The target was the MalT-like TPR region domain-containing protein from Micromonosporaceae, and the binder was a 67-residue minibinder.

Target sequence: MGQFSVDTLEIVSRLRASDVDPAKFDFYTMDCYRSVGANKFARTYATEVIRASADASGVERKPMRIAEAHITLAVIDAREGDLGAAVRHGETAISAERKSLPSLLFAEKEFSSLLTKKYNREPLARSYLEAVRSIATTRPANT
Starting binder sequence, the first baseline: MNKKISKEEAKVLIRLMWRFYEDAGGDPEEEDELYELAVELLKLIKKNKIDESVEKALKEFLEEIKS

Predicted complex (target, then binder):
């Protein structure tokens, strides 16, 4: 995934090498491309994060990487006008078993904001937003 | 293949450095590495005359990691 200019290759190489977990670099890069609006690259990295987690999930992964990858895909799909796909990804993210509810709610906040701004009249968006509000005010029974 | 850093790339790298900084959790070796890389990025931003707001954002990171 060579999206970086020649000028920055040493910096990128050192960032990647500073971490023994290559999925961590992909995970952070996914988040960063989503944040700057680079939808194509963000989708590529999100897909790889999900794929890598299915093969080698374990103690070394940061919690919520798969959930945040789905949030990234939700944001991208919503930006591109595919509300159905966006909500399916968002629902997958908030329904997954996870280690940190505050981290999940922080990560999905961009998606909720986008739905409120762009899709506020859509039943699918309203249903998702209500699910998030319910999670935010309710502790899981088995914690 | 782009030779020079772009504004969008600079923004991505600054955000990456913040994410690695947050994950470092105060580890001094990781913070020292990030500081060195941020200094190198600042040199590239200045050399390529990237937007002043991006330079300011990176300087904000440098002040945080120094403190």
């Amino acid at each position: 995934m060579g999206q970086f200019s020649v000028d920055t290759l040493e910096i990128v190489s050192r960032l990647r090498a500073s971490d023994v977990d290559p999925a961590k670099f992909d995970f952070y890069t996914m988040d960063c491309y989503r944040s700057v609006g680079a939808n194509k690259f963000a989708r590529t990295y999100a897909t790889e994060v999900i794929r890598a987690s299915a093969d080698a999930s374990g103690v070394e992964r940061k919690p919520m990487r798969i959930a945040e990858a789905h949030i990234t895909l939700a944001v991208i799909d919503a930006r591109e006008g595919d509300l159905g796909a966006a909500v399916r990804h968002g629902e997958t993210a908030i329904s997954a078993e996870r280690k940190s509810l505050p981290s999940l709610l922080f990560a999905e906040k961009e998606f909720s904001s986008l739905l409120t701004k762009k899709y506020n009249r859509e039943p699918l968006a309203r249903s998702y937003l209500e699910a998030v509000r319910s999670i935010a005010t309710t502790r899981p029974a088995n914690t | 293949m782009n030779k020079k850093i772009s504004k969008e790339e600079a923004k991505v790298l600054i955000r990456l450095m913040w994410r690695f900084y947050e994950d470092a959790g105060g580890d001094p070796e990781e913070e020292d590495e990030l500081y060195e890389l941020a200094v190198e990025l600042l040199k590239l931003i200045k050399k390529n005359k990237i937007d002043e707001s991006v330079e300011k954002a990176l300087k904000e990171f440098l002040e945080e990691i120094k403190s």

No binding was measured for anything described here; the structures, like the effects of every swap, are computed predictions.

Modeling suggested that, upon R15->F, R19->E and E33->D, the binder lost much of its affinity for the target. The baseline was therefore kept. In it, R15 and R19 lay on the binder's helix 1, where R15 packed on target C32 and R19 packed on target Y28 and formed a salt bridge with target D31. E33, on helix 2, paired with target R14. The mutant had no reliably placed interface. A likely contributor was charge, since E19 would have set a negative group near the negative D31, but the three swaps were not separated.

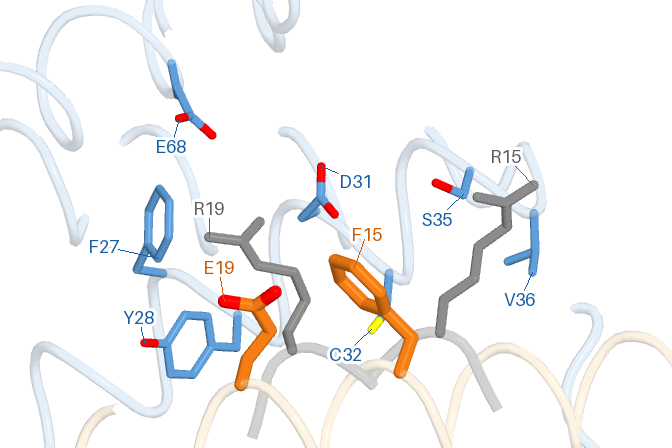
Close-up of R19->E and R15->F, with the old side chains in gray, the new ones in orange and target residues, including Y28, D31 and C32, in blue. Here and below, any dashes link polar atoms that lie close in one sampled model; some don't hold up in repeat predictions, and the text doesn't count them.

Entry for the L16->V mutant of this binder. Predicted verdict: impaired binder, by a plain margin, so the baseline stood. L16 sat in the middle of helix 1 and packed on target F25, Y28, T29 and C32. V16 kept only Y28. The modeled pose also shifted: the backbone hydrogen bonds from binder N2, K3 and I5 to target V6 and D7 disappeared, while V12, L13 and I14 picked up new contacts with target D31, I11 and F106. Valine is nonpolar like leucine but smaller, which probably left this patch less well filled.

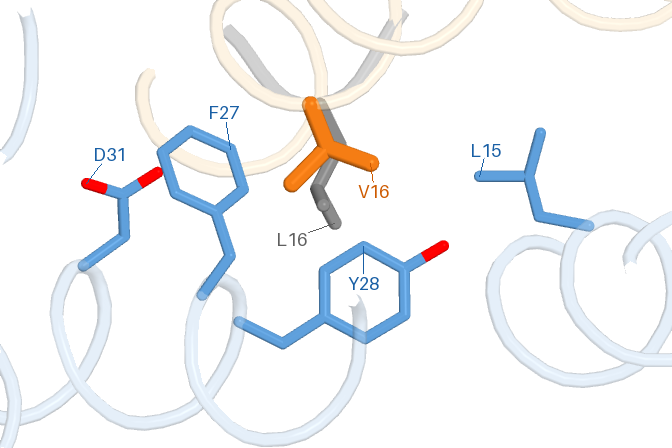
Close-up of L16->V, with the old binder laid onto the new pose and target L15, F27, Y28 and D31 drawn.

If K4->R were tested, it would be expected to come out behind the baseline, which was again retained. K4 lay in the N-terminal loop and made only marginal contact with target S5 and D7. R4 did the same, and the positive charge was preserved. The recorded losses were elsewhere: binder M1 no longer packed on target V6, nor V12 on target V36. The contacts at position 4 itself did not explain the result.

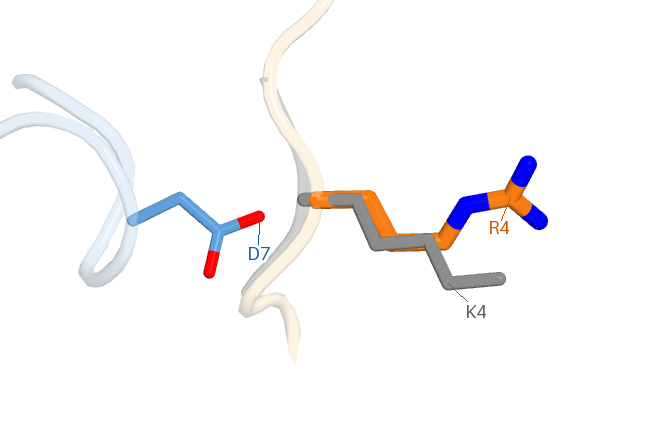
Close-up of K4->R, with the old binder laid onto the new pose and target D7 drawn.

Versus the baseline, the R19->K, F20->Y, E31->K mutant was predicted to be the stronger binder, and it became the new baseline. On helix 1, R19 had packed on target Y28 and bridged to D31; K19 kept both interactions and added packing on D31 and C32. F20 had packed on target L15, F25 and Y28; Y20 kept all three and added contact and a hydrogen bond with D19. Position 31, on helix 2, had no steady target contact before or after. The added polar contact at Y20 may have helped, but the gain belonged to the three swaps together.

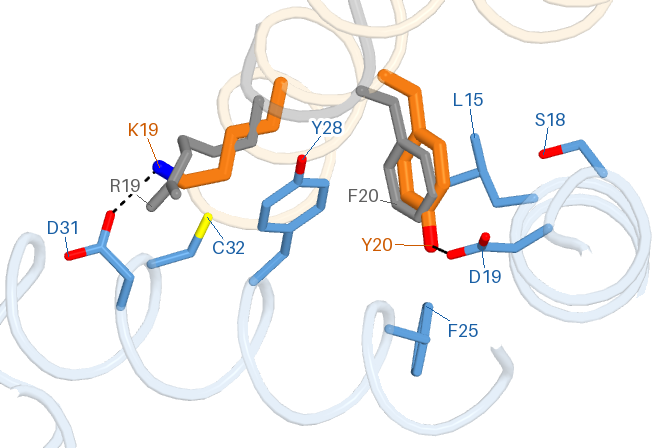
Close-up of F20->Y and R19->K, with target residues including L15, D19, F25, Y28, D31 and C32 drawn.

With N2->K, Y20->F and G25->K in place, the binder was predicted to bind the target about as before, and the baseline was not replaced. K2, in the N-terminal loop, kept the backbone-to-backbone hydrogen bond with target V6. F20 still packed on F25 and Y28 but lost L15 and the contact and hydrogen bond with D19. Position 25, in the loop after helix 1, touched nothing steadily in either version. New contacts arose elsewhere, including a hydrogen bond from the I5 backbone to target S5, and may have offset the loss. Both aromatic residues suited the patch around F25 and Y28.

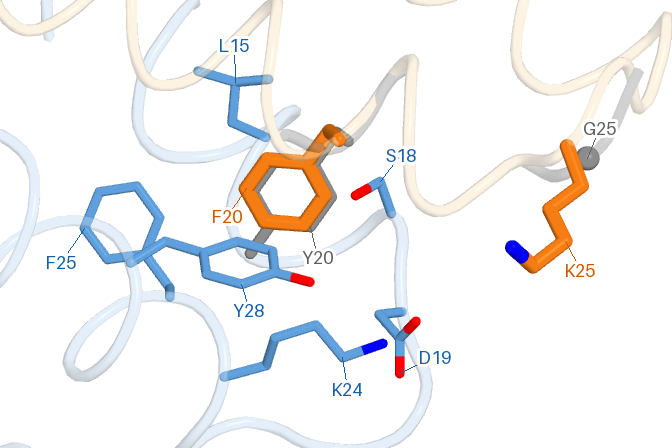
Close-up of Y20->F and G25->K, with target residues including D19, K24, F25 and Y28 drawn.

K19->E — predicted call: much worse, leaving the baseline unchanged. K19 on helix 1 had packed on target Y28, D31 and C32 and formed a salt bridge with D31. The model found no dependable placement for the mutant. Here the swap stood alone, and it reversed the charge: a negative side chain facing the negative D31 would be expected to repel it rather than pair with it.

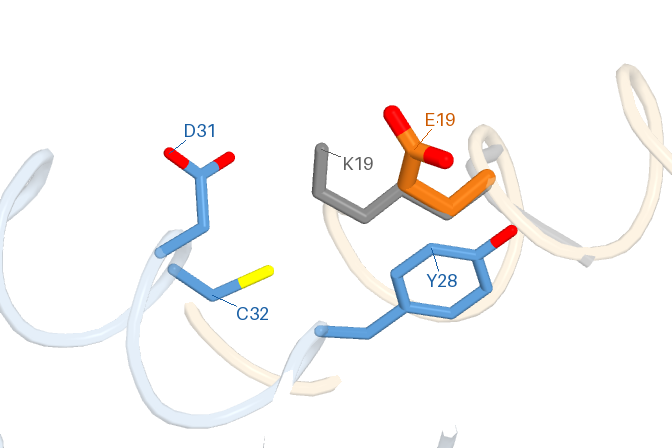
Close-up of K19->E, with the mutant laid onto the earlier design's pose and target Y28, D31 and C32 drawn.

Modeling suggested that, upon K3->R, R15->H and K19->M, the binder lost a large part of its affinity for the target, and the baseline was kept. K3, in the N-terminal loop, had formed a backbone-to-backbone hydrogen bond with target D7; R15 had packed on C32 and S35; K19 had held its salt bridge with D31. The mutant's interface could not be modeled with confidence. M19 is uncharged and could not have formed that salt bridge, a plausible part of the loss, though the shares of the other two swaps remained unknown.

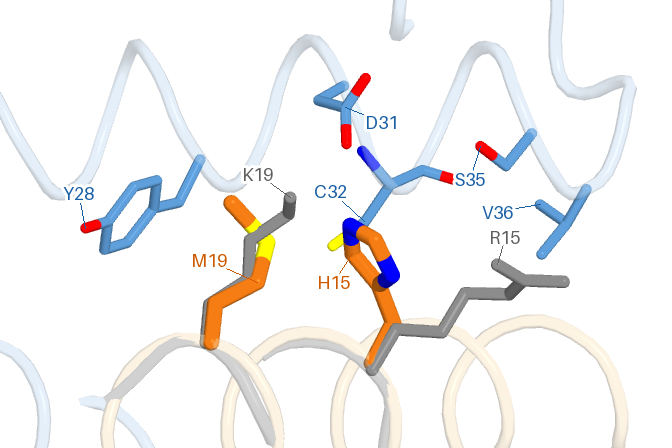
Close-up of K19->M and R15->H, with the mutant laid onto the earlier design's pose and target Y28, D31, C32, S35 and V36 drawn.

Entry for the V12->M, L44->K mutant of this binder. Predicted verdict: badly impaired binder; the baseline remained. V12, on helix 1, had packed on target F4, C32, Y33 and V36, and L44, near the end of helix 2, on target D7 and T8. Neither new side chain could be assigned a trustworthy contact. K44 replaced a nonpolar side chain with a charged one, which may have disturbed the packing there, but the effect of M12 was not isolated.

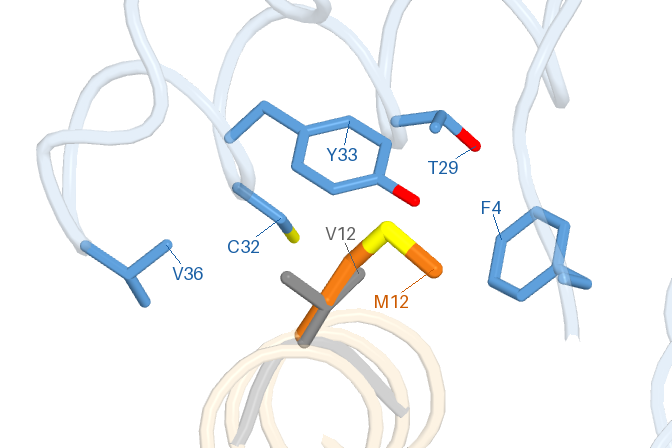
Close-up of V12->M, with the mutant laid onto the earlier design's pose and target F4, T29, C32, Y33 and V36 drawn.

If N2->L and L37->Y were tested together, they would be expected to come out far behind the baseline, which was carried on. N2 had contributed a backbone-to-backbone hydrogen bond with target V6. L37, on helix 2, had packed on target I11, R14 and L15. The mutant's binding mode was left unresolved. Tyrosine is larger than leucine and carries a polar hydroxyl, so it may have fitted poorly at position 37; the pair alone could not show which swap mattered.

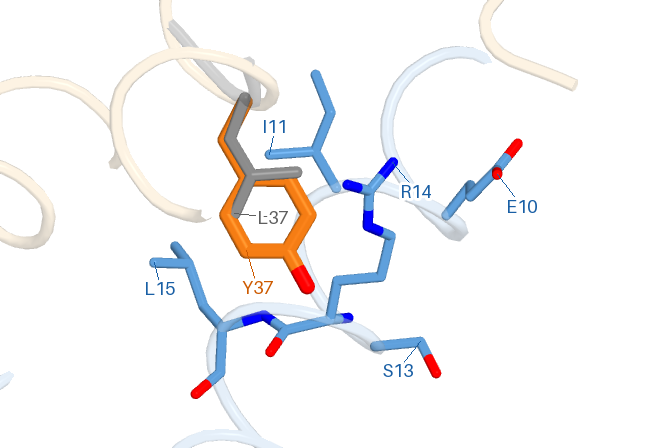
Close-up of L37->Y, with the mutant laid onto the earlier design's pose and target E10, I11, S13, R14 and L15 drawn.

Versus the baseline, the L16->I, L44->E mutant was predicted to be much the weaker binder, so the baseline held. L16 had packed on target Y28, T29 and C32, and L44 on D7 and T8. No credible interface was recovered. E44 put a charge where a nonpolar side chain had packed, and a negative one beside the negative D7. Isoleucine matches leucine in size but not in shape, and its own effect stayed hidden behind the second swap.

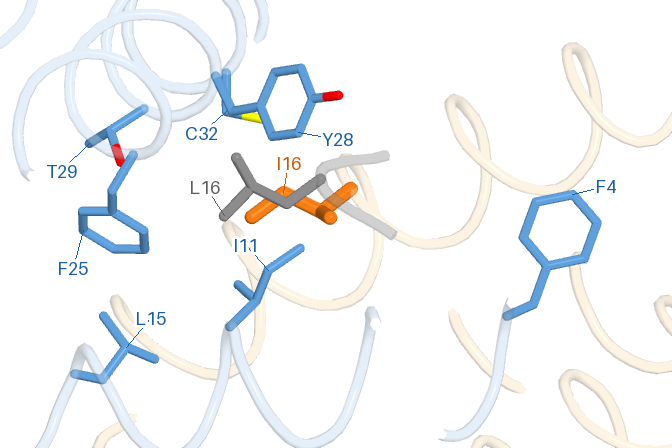
Close-up of L16->I, with target residues including F25, Y28, T29 and C32 drawn.

With L37->F in place, the binder was predicted to bind the target far more loosely, and the baseline was unchanged. This was a single swap at the helix 2 position where leucine packed on target I11, R14 and L15. The model did not settle on a pose for the mutant. Phenylalanine is nonpolar, so lost hydrophobicity was an unlikely cause; its bulkier aromatic ring was probably harder to accommodate.

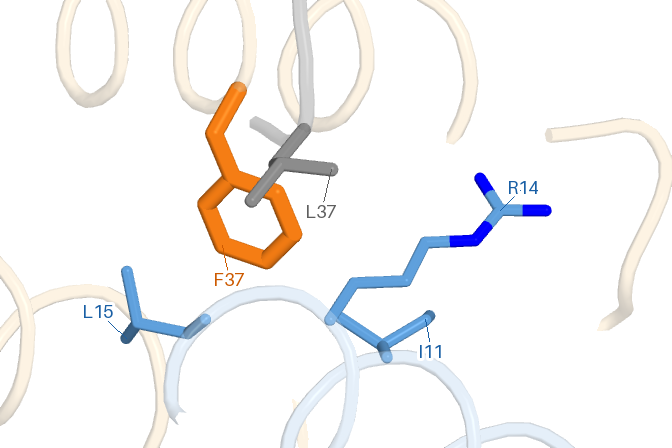
Close-up of L37->F, with target I11, R14 and L15 drawn.

E8->D — predicted call: better, and the mutant became the new baseline. E8 lay near the start of helix 1 and had packed on target A38. D8, with the same negative charge on a shorter side chain, made only slight contact with V36 and A38. The local contact had thus weakened while the prediction improved, and the listed contacts did not account for the gain.

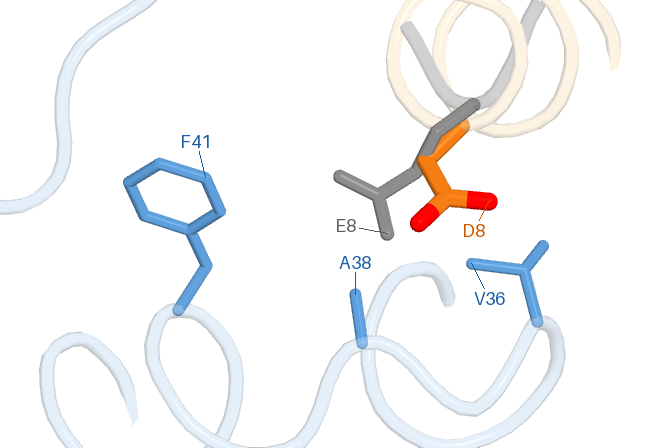
Close-up of E8->D, with target V36, A38 and F41 drawn.

Modeling suggested that, upon K11->L, the binder lost much of its affinity for the target, and the baseline was retained. K11, on helix 1, had packed on target V36, while L11 only grazed it. That a nonpolar side chain should do worse beside a valine was not obvious from polarity, and the loss of one modest contact seemed too small to explain so large a drop.

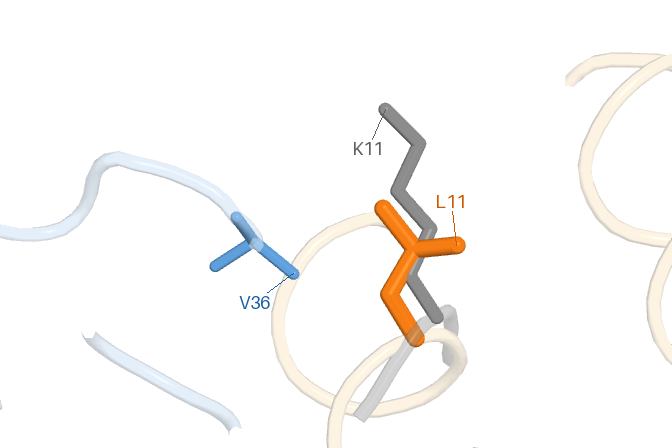
Close-up of K11->L, with target V36 drawn.

Entry for the K3->L, K11->A, D23->L mutant of this binder. Predicted verdict: severely impaired binder; the baseline stayed in place. K3 had made light contact with target S5, V6 and D7, and K11 had packed on V36. D23, toward the end of helix 1, had formed a salt bridge with target K24 and a hydrogen bond with Y28. The mutant lacked a well-defined interface. L23 could have made neither polar interaction through its side chain, a probable contributor, but the swaps were not tested apart.

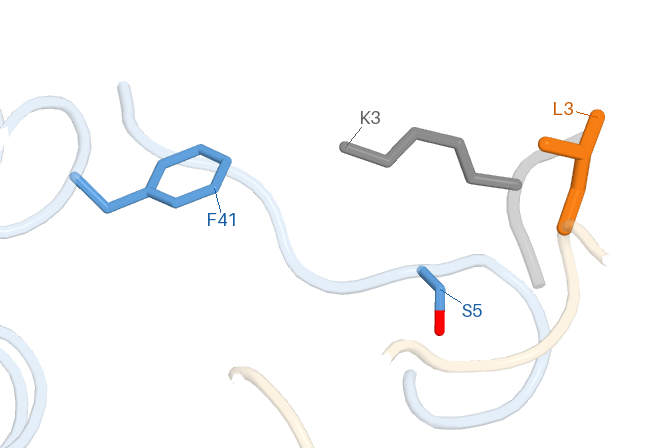
Close-up of K3->L, with the mutant laid onto the earlier design's pose and target S5 and F41 drawn.

If E33->Y and L34->Y were tested together, they would be expected to come out about level with the baseline, which was not replaced. On helix 2, E33 had formed a salt bridge with target R14; Y33 instead packed on R14 and S18 and hydrogen-bonded to the R14 backbone. L34 had scarcely met target L15, whereas Y34 packed on L15 and S18 and hydrogen-bonded to S18. Against these gains, Y20 lost its hydrogen bond to D19 and L37 its packing on I11. The new contacts probably compensated for the lost ones.

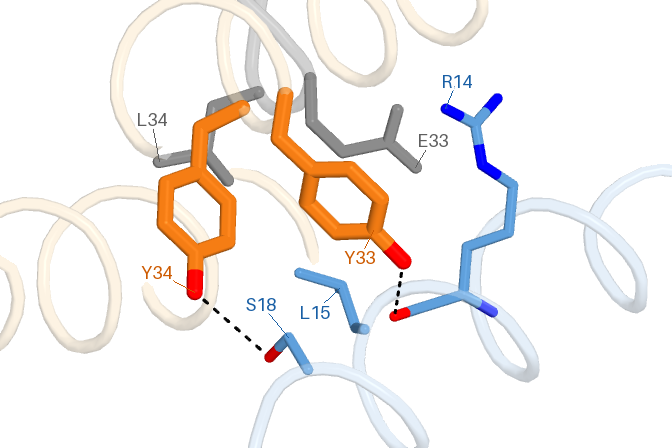
Close-up of E33->Y and L34->Y, with target R14, L15 and S18 drawn.

Versus the baseline, the N2->K, R15->L mutant was predicted to be the stronger binder, and it was carried forward. N2 had met target V6 only lightly; K2 showed a backbone-to-backbone hydrogen bond with it. R15 on helix 1 had packed on target C32, and L15 did too. A nonpolar leucine may have suited that contact better than a charged arginine, but the gain could not be divided between the two swaps.

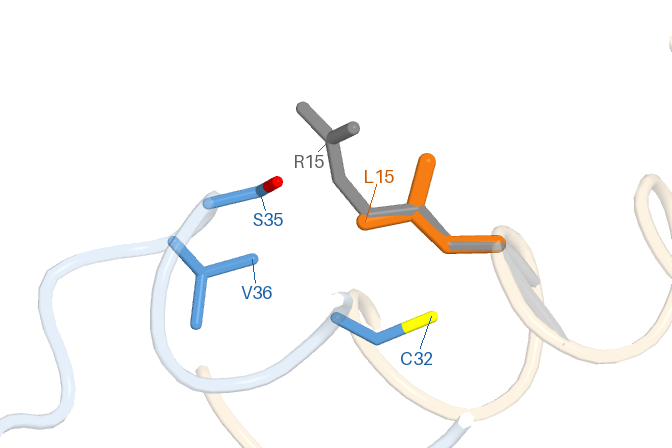
Close-up of R15->L, with target C32, S35 and V36 drawn.

This last mutant was the best design overall, predicted to bind far better than the starting one. It combined N2->K, E8->D, R15->L, R19->K, F20->Y and E31->K.

Final binder sequence: MKKKISKDEAKVLILLMWKYYEDAGGDPEEKDELYELAVELLKLIKKNKIDESVEKALKEFLEEIKS

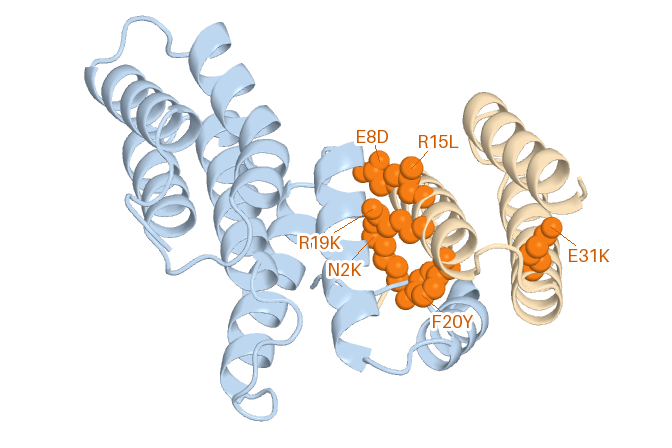
The whole final complex, with the target in pale blue, the binder in pale orange and the side chains that differ from the start as orange spheres.

Taken together, the predictions favored a binder whose helix 1 carried a nonpolar and aromatic face with charges at its edge. Position 19 needed a positive side chain to pair with target D31: lysine served well, and glutamate alone was strongly disfavored. Position 20 favored an aromatic residue against F25 and Y28, with tyrosine and phenylalanine both acceptable. Position 16 favored leucine; valine alone was worse, and isoleucine failed only in company. Position 15 accepted leucine against C32, while phenylalanine and histidine were seen only within failed combinations. D23, facing K24 and Y28, was best left acidic, though its replacement was never isolated.

On helix 2, position 37 called for leucine against I11, R14 and L15, and phenylalanine there was costly by itself. Position 44 probably wanted a nonpolar side chain, since both charged replacements occurred in failed pairs. Position 33 was more tolerant: glutamate could pair with R14, and tyrosine, alongside Y34, gave a comparable prediction. In the N-terminal loop, the backbone hydrogen bonds to V6 and D7 were worth preserving, and lysine at position 2 was compatible with them. K4 and K11 were best kept, and aspartate was preferred at position 8, although the contacts did not explain why.